Target: the DUF1292 domain-containing protein from Eggerthia catenaformis.

Target sequence: MPKQIQTMTFDNKTYEIIGIFEYEEKEYIALLTNDKKEDVYLFEYYQENNHYELFDIPDDIFDDVAEEFEFIVENQLFD

Starting nanobody, numbered sequentially along the chain: DVQLQASGGGSVQAGGSLRLSCVASQNIFIGYIVGWYRQVPGSQRERVALIASGRIRYAGSVEGRFTISRDNAKNSIYLQMNNLKPEDSAVYYCRAVGEGAYWGQGTQVTVSS

Here is the predicted structure of the unmutated complex.
């Protein structure tokens, strides 16, 4: 089946979800802006009680999380 | 298919400067994480600069000397390299990662004492 594009709304902006992934037992989400003026955004991702929360990734682990995202895309590992 | 073309490498004396360019065949830098990597023979590729999540990140060894930038109107990203050192000698590669992942062809940078 063709994959459907999923979106979410955050700070009154709508984003396309590129994917959700795990790194060191935490989940992260990669978002693409619809306004086409910004890059890919990465956040910590938490889902509780059918709601989700996004948090900024701490600076000290950001490069590692970005590297994991790059690896996942390059190897086509999103499901 | 998307192609990235890196250029601007060359030979320079220590303390000198070079500016690398990477041009995409399609307008793909919008909505992609972009970066520059380098590799010396026998070693793994090392990330030197990254634009992601509204952040600009550098490897510690180049911070304060290298500047990554992006010009979406020209489908290009750049790496300004100042105060070059012999240990900066490497093949430099640009990369873009979003809904797909792409590497540019390398451009050689050689810094002599």
């Amino acid at each position: 089946m063709p994959k459907q594009i999923q979106t979410m709304t955050f700070d009154n902006k709508t984003y396309e979800i590129i994917g959700i992934f795990e790194y060191e037992e935490k989940e992260y989400i990669a978002l693409l802006t619809n306004d086409k003026k910004e890059d890919v955004y990465l956040f910590e991702y938490y889902q509780e009680n059918n709601h989700y929360e996004l948090f900024d990734i701490p600076d000290d682990i950001f490069d590692d999380v970005a590297e994991e995202f790059e690896f996942i895309v390059e190897n086509q590992l999103f499901d | 298919d998307v192609q990235l073309q890196a250029s601007g490498g060359g030979s320079v004396q220590a303390g000198g400067s070079l500016r690398l360019s990477c041009v995409a065949s399609q307008n793909i830098f919008i909505g992609y994480i972009v970066g520059w990597y380098r590799q010396v023979p026998g070693s793994q590729r090392e990330r030197v600069a990254l634009i992601a999540s509204g952040r600009i990140r550098y490897a510690g060894s180049v911070e304060g000397r290298f500047t990554i930038s992006r010009d979406n109107a020209k489908n290009s990203i750049y790496l300004q390299m100042n105060n070059l050192k012999p240990e900066d000698s490497a093949v430099y590669y640009c990369r873009a990662v979003g809904e797909g992942a792409y590497w540019g062809q390398g451009t050689q940078v050689t810094v002599s004492s």

All structures and outcomes here come from computational predictions assessed at the interface, and none is measured.

## Design 1

The change p.Ile30Ser replaces a CDR1 isoleucine that rests against target Lys36. Computed binding goes up, and the change is kept. Ser30 only grazes target Lys36, Lys37 and Glu38, but a small polar residue may suit this charged loop. Binder Arg70 gains a salt bridge to target Asp39, while binder Ala52 loses its hydrogen bond there and binder Ile33 leaves target Leu42.

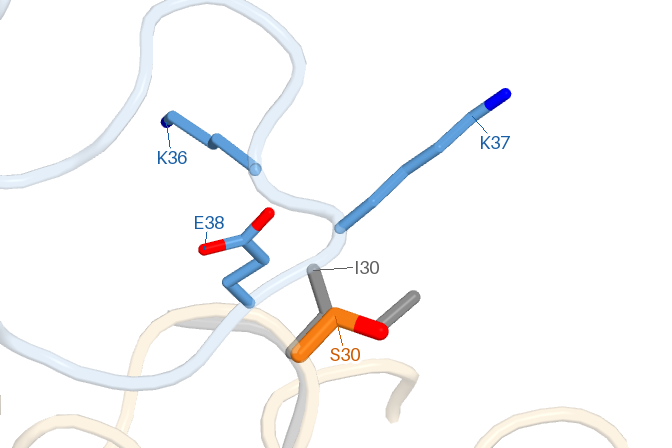
The p.Ile30Ser site, with the old side chain gray, the new one orange, and target Lys36, Lys37 and Glu38 blue. Only one of the repeated predictions is pictured each time, with dashes for its possible hydrogen bonds; some don't hold up in repeat predictions, and the text doesn't count them.

## Design 2

Next comes p.Gly31Leu + p.Arg55Ile + p.Arg57Pro. Binder Gly31 shares a backbone hydrogen bond with target Glu38. Both arginines pair with target Asp59 and lean on Phe62, and binder Arg57 also pairs with target Asp63. The calculation strongly disfavors the design and yields no reliable pose. Losing two positive charges beside an acidic patch is one plausible cause.

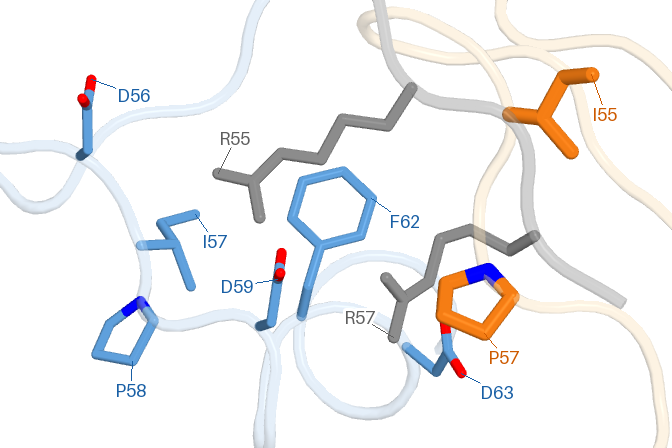
Changes p.Arg55Ile + p.Arg57Pro, overlaid on the earlier pose, near target Asp59, Phe62 and Asp63.

## Design 3

On its own, p.Gly31Tyr replaces the glycine bonded to target Glu38. It scores far below the best design so far. Tyr31 reaches target Leu32, but the backbone bond is gone, and in this setting the new packing apparently cannot compensate.

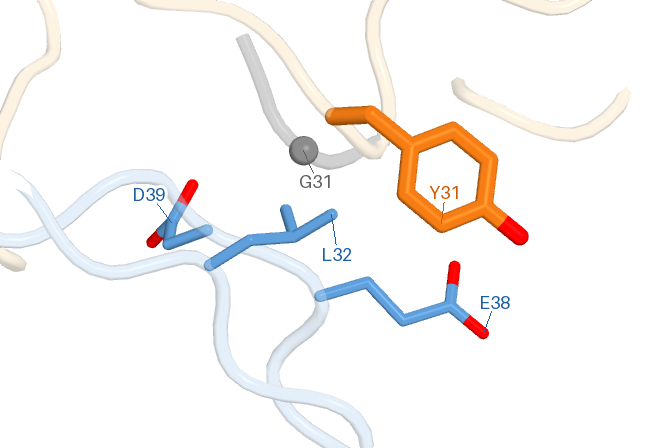
The p.Gly31Tyr site beside target Leu32, Glu38 and Asp39.

## Design 4

In p.Gly31Leu + p.Arg55Tyr + p.Gly100Val, the old residues respectively bond to target Glu38, pair with Asp59 and skim Val73. Computed binding goes down sharply. No dependable pose emerges, so the lost Arg55 charge is only one suspect.

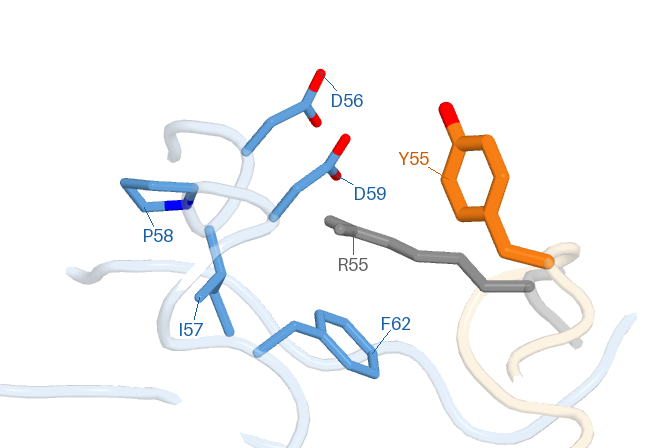
The p.Arg55Tyr site with target Ile57, Asp59 and Phe62.

## Design 5

With p.Ser30Phe + p.Gly54Tyr + p.Arg57Met, the binder replaces a serine near target Lys36, a glycine whose backbone bonds to Asp39, and an arginine bridging Asp59 and Asp63. The design is heavily disfavored by the calculation and cannot be placed confidently. Two new rings may crowd the target loop.

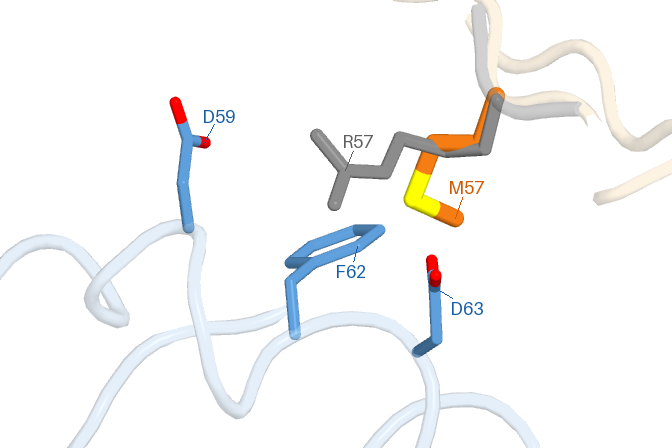
Change p.Arg57Met, overlaid on the earlier pose, beside target Asp59, Phe62 and Asp63.

## Design 6

The pair p.Ala52Ser + p.Ala101Asn alters alanines that sit against target Phe62 and against Val73 and Glu74, respectively. Computed binding drops steeply, leaving the pose uncertain. A polar group may fit poorly against the Phe62 ring, though neither change is isolated.

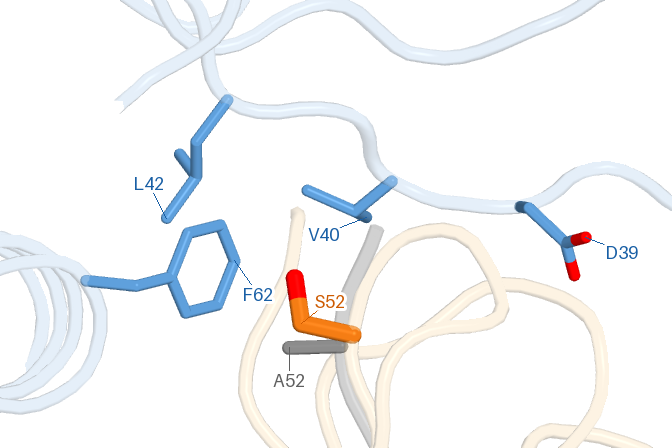
The p.Ala52Ser site with target Val40, Leu42 and Phe62.

## Design 7

Two lightly engaged residues change in p.Tyr32Arg + p.Gly98Ser: the tyrosine brushes target Asp39 and Val40, the glycine target Ile18, Val40, Phe69 and Val73. The result scores far below the best design so far. Both replacements remain marginal contacts, but binder Ser53 loses its bond to target Asp39, and binder Ala101 its packing on target Val73. The harm may be indirect.

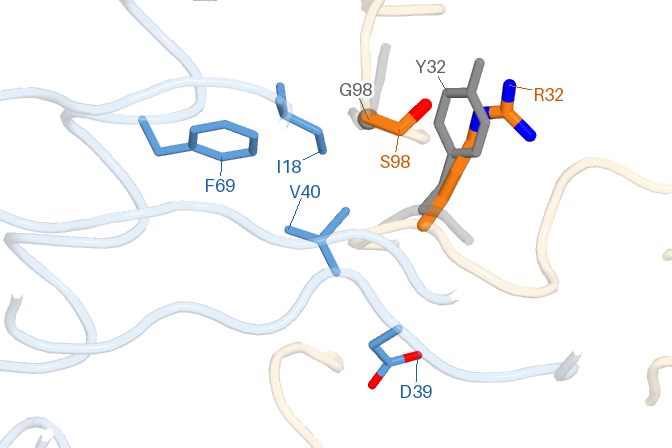
Changes p.Tyr32Arg + p.Gly98Ser near target Ile18, Asp39, Val40 and Phe69.

## Design 8

Here p.Ser30Tyr + p.Ala52Lys replaces the serine near target Lys36 and the alanine on target Phe62. The calculation disfavors this by a wide margin, with no trustworthy pose. Lysine may be too long and polar for the alanine's place.

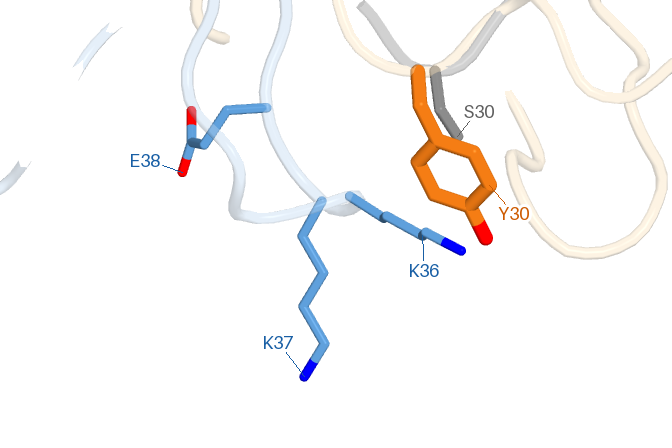
The p.Ser30Tyr site beside target Lys36, Lys37 and Glu38.

## Design 9

The change p.Tyr32Phe removes the hydroxyl from a residue just within reach of target Asp39 and Val40. Computed binding is essentially unchanged, and Design 1 stays the best design so far. Phe32 keeps the same faint contacts, suggesting the hydroxyl matters little. Binder Glu99 no longer lies close to the like-charged target Glu16, without evident benefit.

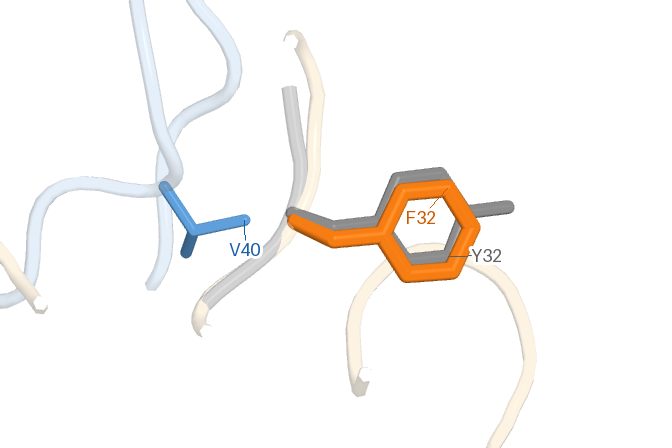
The p.Tyr32Phe site next to target Val40.

## Design 10

The serine replaced in p.Ser53Arg hydrogen-bonds to target Asp39, Val40 and Leu42 and nestles against Tyr41 and Phe62. Computed binding goes far down, and no reliable pose is found. Arginine is probably too large for this enclosed spot, however acidic the target.

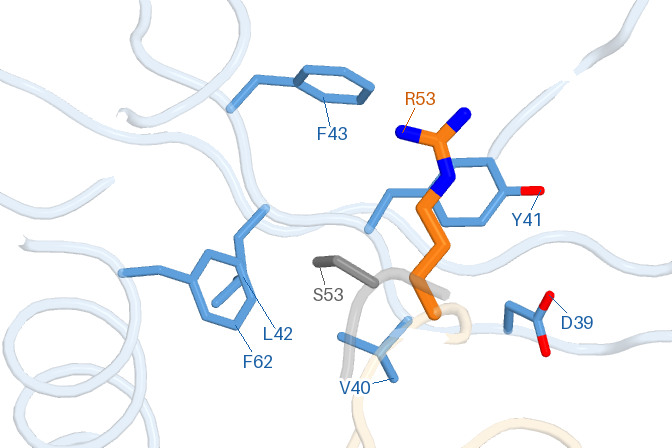
The p.Ser53Arg site among target Asp39, Val40, Tyr41, Leu42 and Phe62.

## Design 11

All three residues altered by p.Ala52Asn + p.Arg55Lys + p.Arg57Tyr touch target Phe62, and both arginines pair with target Asp59. The design scores far below the best design so far. Its placement is uncertain, but disturbing three neighbors of Phe62 together may be too much.

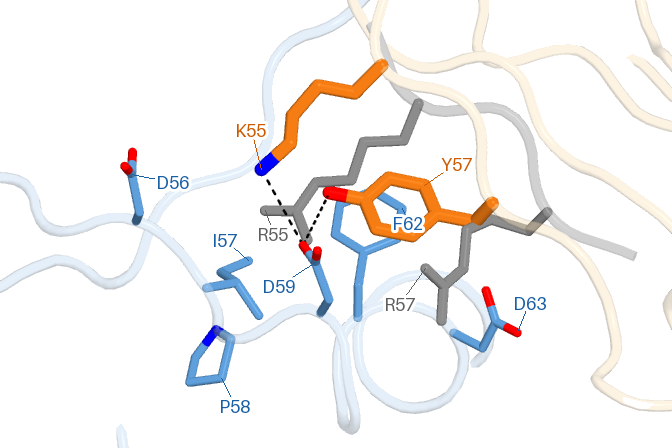
Changes p.Arg55Lys + p.Arg57Tyr near target Asp59, Phe62 and Asp63.

## Design 12

The set p.Tyr32Asn + p.Arg95Trp + p.Gly98Arg changes two residues that graze target Val40 and an arginine bridging target Glu70 and Glu74. It is strongly disfavored by the calculation, with no credible pose. Tryptophan cannot form those salt bridges, which likely contributes.

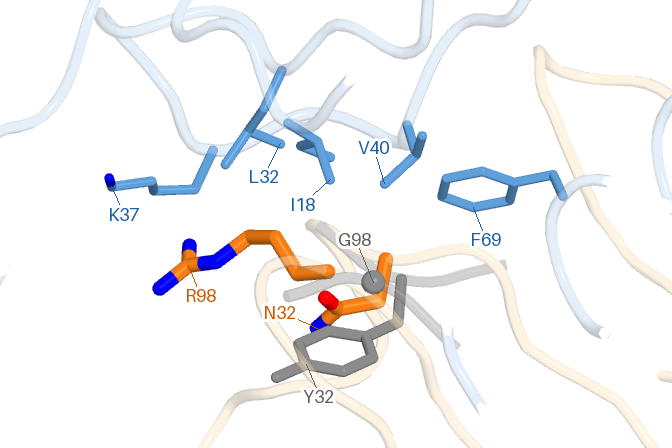
Changes p.Tyr32Asn + p.Gly98Arg near target Ile18, Leu32, Val40 and Phe69.

## Design 13

In p.Gly31Tyr + p.Leu50Arg + p.Ala101Ser, the outgoing glycine bonds to target Glu38, the leucine skims Phe62, Ala66 and Glu70, and the alanine rests on Val73 and Glu74. Computed binding goes up, and all three changes carry forward.

Arg50 forms salt bridges with target Asp63 and Glu70, and Ser101 adds a hydrogen bond to target Glu74. Tyr31 contacts target Leu32 and Lys36 and bonds to the Val40 backbone, while binder Tyr37 and Ser53 lose hydrogen bonds. Since p.Gly31Tyr alone is disfavored, the gain presumably depends on one or both of its partners.

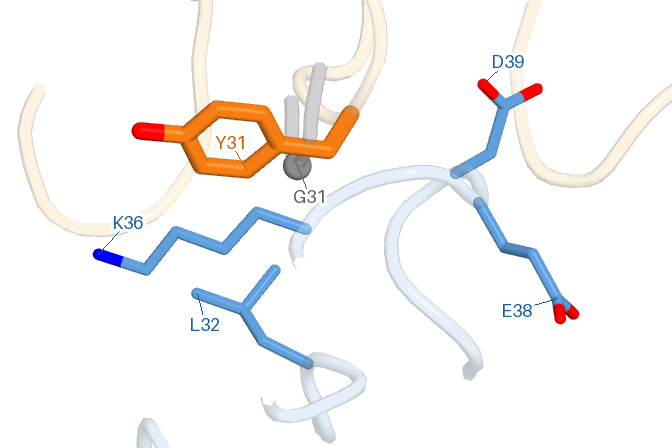
The p.Gly31Tyr site with target Leu32, Lys36, Glu38 and Asp39.

## Design 14

The changes p.Tyr31Phe + p.Ser53Thr + p.Ser101Ile affect two residues bonded to the target Val40 backbone and one bonded to target Glu74. Computed binding falls a long way, and the pose is unresolved. Crowding at binder position 53 or the hydroxyl lost at 101 could be responsible.

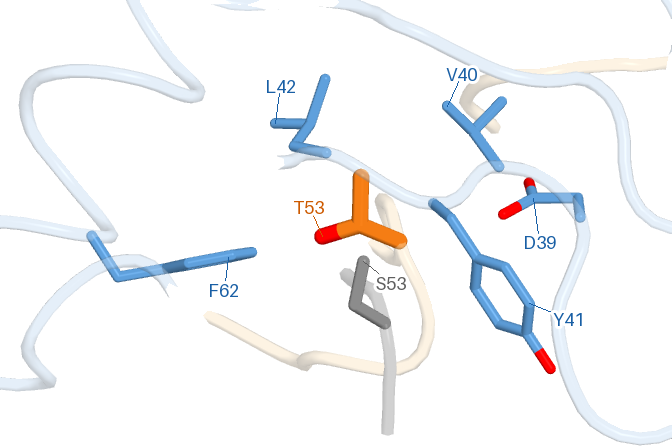
The p.Ser53Thr site among target Asp39, Val40, Leu42 and Phe62.

## Design 15

Before p.Tyr32His + p.Arg57Tyr + p.Gly100Glu, the arginine pairs with target Asp63, the tyrosine brushes Asp39 and Val40, and the glycine brushes Val73. This set scores above the best design so far and replaces it.

Tyr57 lies against target Asp63 without the salt bridge, and the other two remain peripheral. Binder Ser30, Tyr37 and Arg47 gain polar contacts with target Asp39, Glu70 and Asp63, respectively, while binder Tyr31 releases target Leu32 and Val40. The gain may come from this rearrangement.

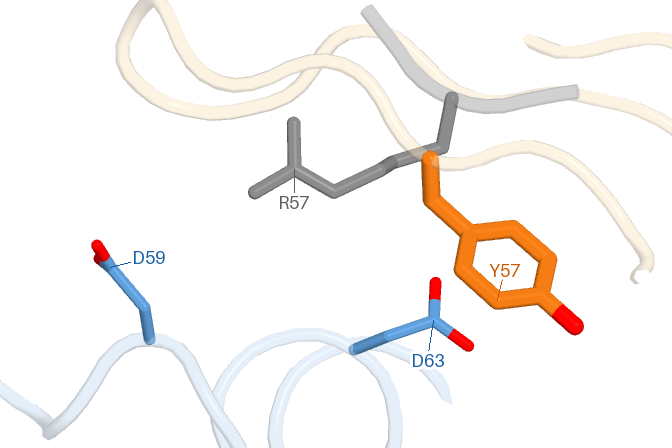
The p.Arg57Tyr site beside target Asp59 and Asp63.

## Design 16

The pair p.Tyr31Leu + p.Arg55Pro replaces a tyrosine on target Lys36 and an arginine engaging target Ile57, Asp59 and Phe62. The calculation strongly disfavors it. Leu31 meets target Leu32 and Glu38, Pro55 merely rests against target Asp59, and binder Ser53 loses target Asp39, Val40 and Phe62. Proline may distort CDR2 as well as removing its salt bridge to Asp59.

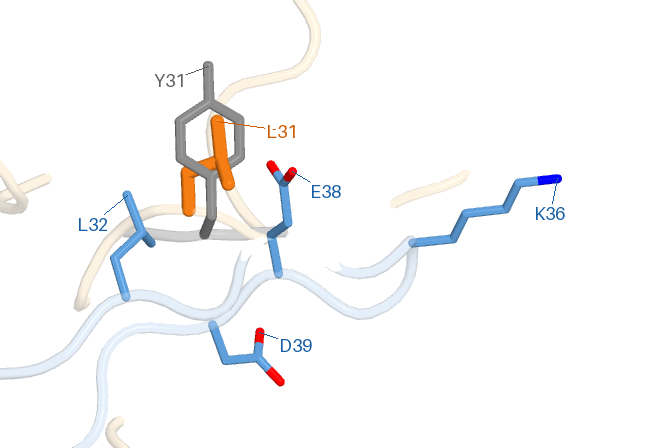
The p.Tyr31Leu site with target Leu32, Lys36 and Glu38.

## Design 17

In p.Ser30Tyr + p.Ile33Arg + p.Gly98Tyr, the old serine shares a backbone bond with target Asp39, and the isoleucine sits on target Val40 and Phe69, which the glycine grazes. Computed binding goes down greatly, with no convincing pose. A charge on that hydrophobic patch is a likely cost, as is the added bulk.

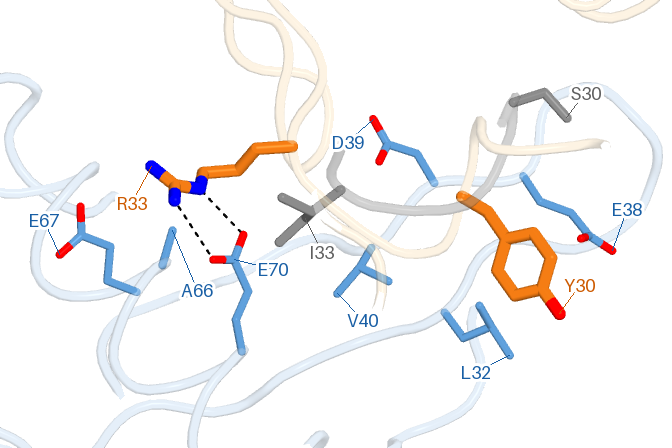
Changes p.Ser30Tyr + p.Ile33Arg near target Glu38, Asp39, Val40 and Glu70.

## Design 18

Next, p.Arg50Lys + p.Ala52Trp replaces the arginine bridging target Asp63, Glu67 and Glu70 and the alanine on target Phe62. It scores far below the best design so far. Lys50 keeps the salt bridges but loses a bond to the target Asp63 backbone and packing on Ala66. Trp52 reaches target Leu42, Phe62 and Ala66, while binder Ser53 loses Phe62, suggesting that the large ring displaces its neighbor.

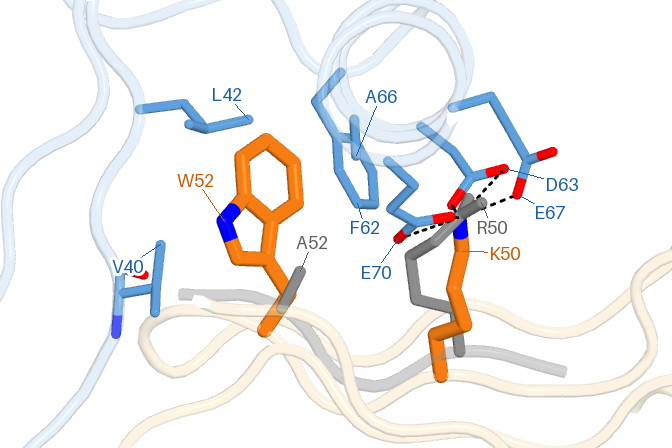
Changes p.Arg50Lys + p.Ala52Trp with target Leu42, Phe62, Asp63, Glu67 and Glu70.

## Design 19

With p.His32Phe + p.Gly98Ser, the outgoing histidine lightly touches target Asp39 and Val40, and the glycine target Ile18, Val40, Phe69 and Val73. The calculation favors the pair, and both are kept. Their own contacts remain too faint to explain this. Binder Ser30 gains a backbone bond to target Glu38, and binder Tyr31 and Tyr37 settle against target Leu32 and Glu67, so the loops may seat better, although binder Arg47 loses a salt bridge to Glu67.

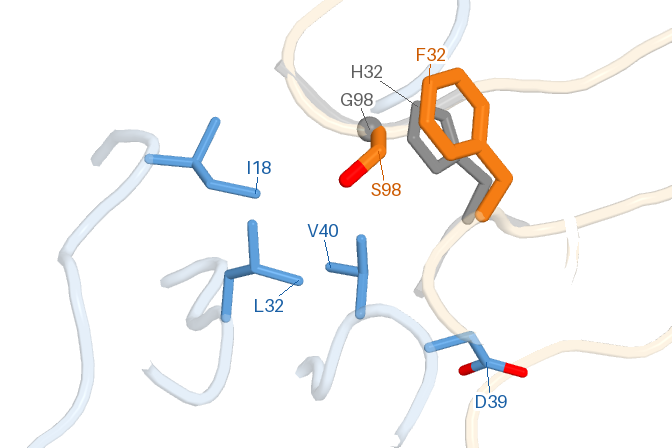
Changes p.His32Phe + p.Gly98Ser near target Ile18, Leu32, Asp39 and Val40.

## What the predictions favor

Design 19 is the best overall, scoring far above the start with a confidently predicted interface. It carries p.Ile30Ser + p.Gly31Tyr + p.Tyr32Phe + p.Leu50Arg + p.Arg57Tyr + p.Gly98Ser + p.Gly100Glu + p.Ala101Ser.

Final sequence: DVQLQASGGGSVQAGGSLRLSCVASQNIFSYFIVGWYRQVPGSQRERVARIASGRIYYAGSVEGRFTISRDNAKNSIYLQMNNLKPEDSAVYYCRAVSEESYWGQGTQVTVSS

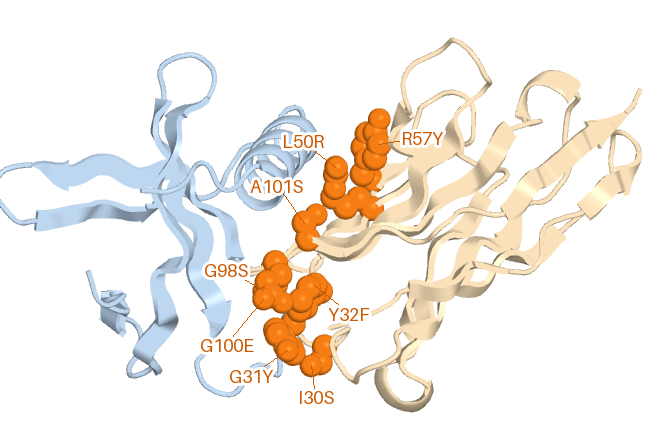
The final complex, with the target pale blue, the binder pale orange and side chains that differ from the start as orange spheres.

The predictions favor arginines facing the target's acidic surface. Binder Arg47, Arg50 and Arg95 cover the target helix from Asp63 to Glu74, while binder Arg55 and Arg70 pair with target Asp59 and Asp39. Binder Tyr37 and Trp103 add hydrogen bonds to the helix's glutamates. Nonpolar contact comes from binder Ile33 on target Val40 and Phe69, and binder Val97 on target Val73.

Small binder residues are favored elsewhere: Ser30 along the charged target loop, and Ala52 and Ser53 beside target Phe62. Binder position 32 accepts several aromatic rings, whereas Tyr31, Tyr57 and Ser98 appear in both favored and disfavored designs and should be judged in context.

The clearest thing to avoid is arginine at binder position 53. Every design that enlarges Ala52, puts a ring at position 30, or replaces Ile33, Arg55 or Arg95 is also strongly disfavored, though each of those warnings rests on combined changes.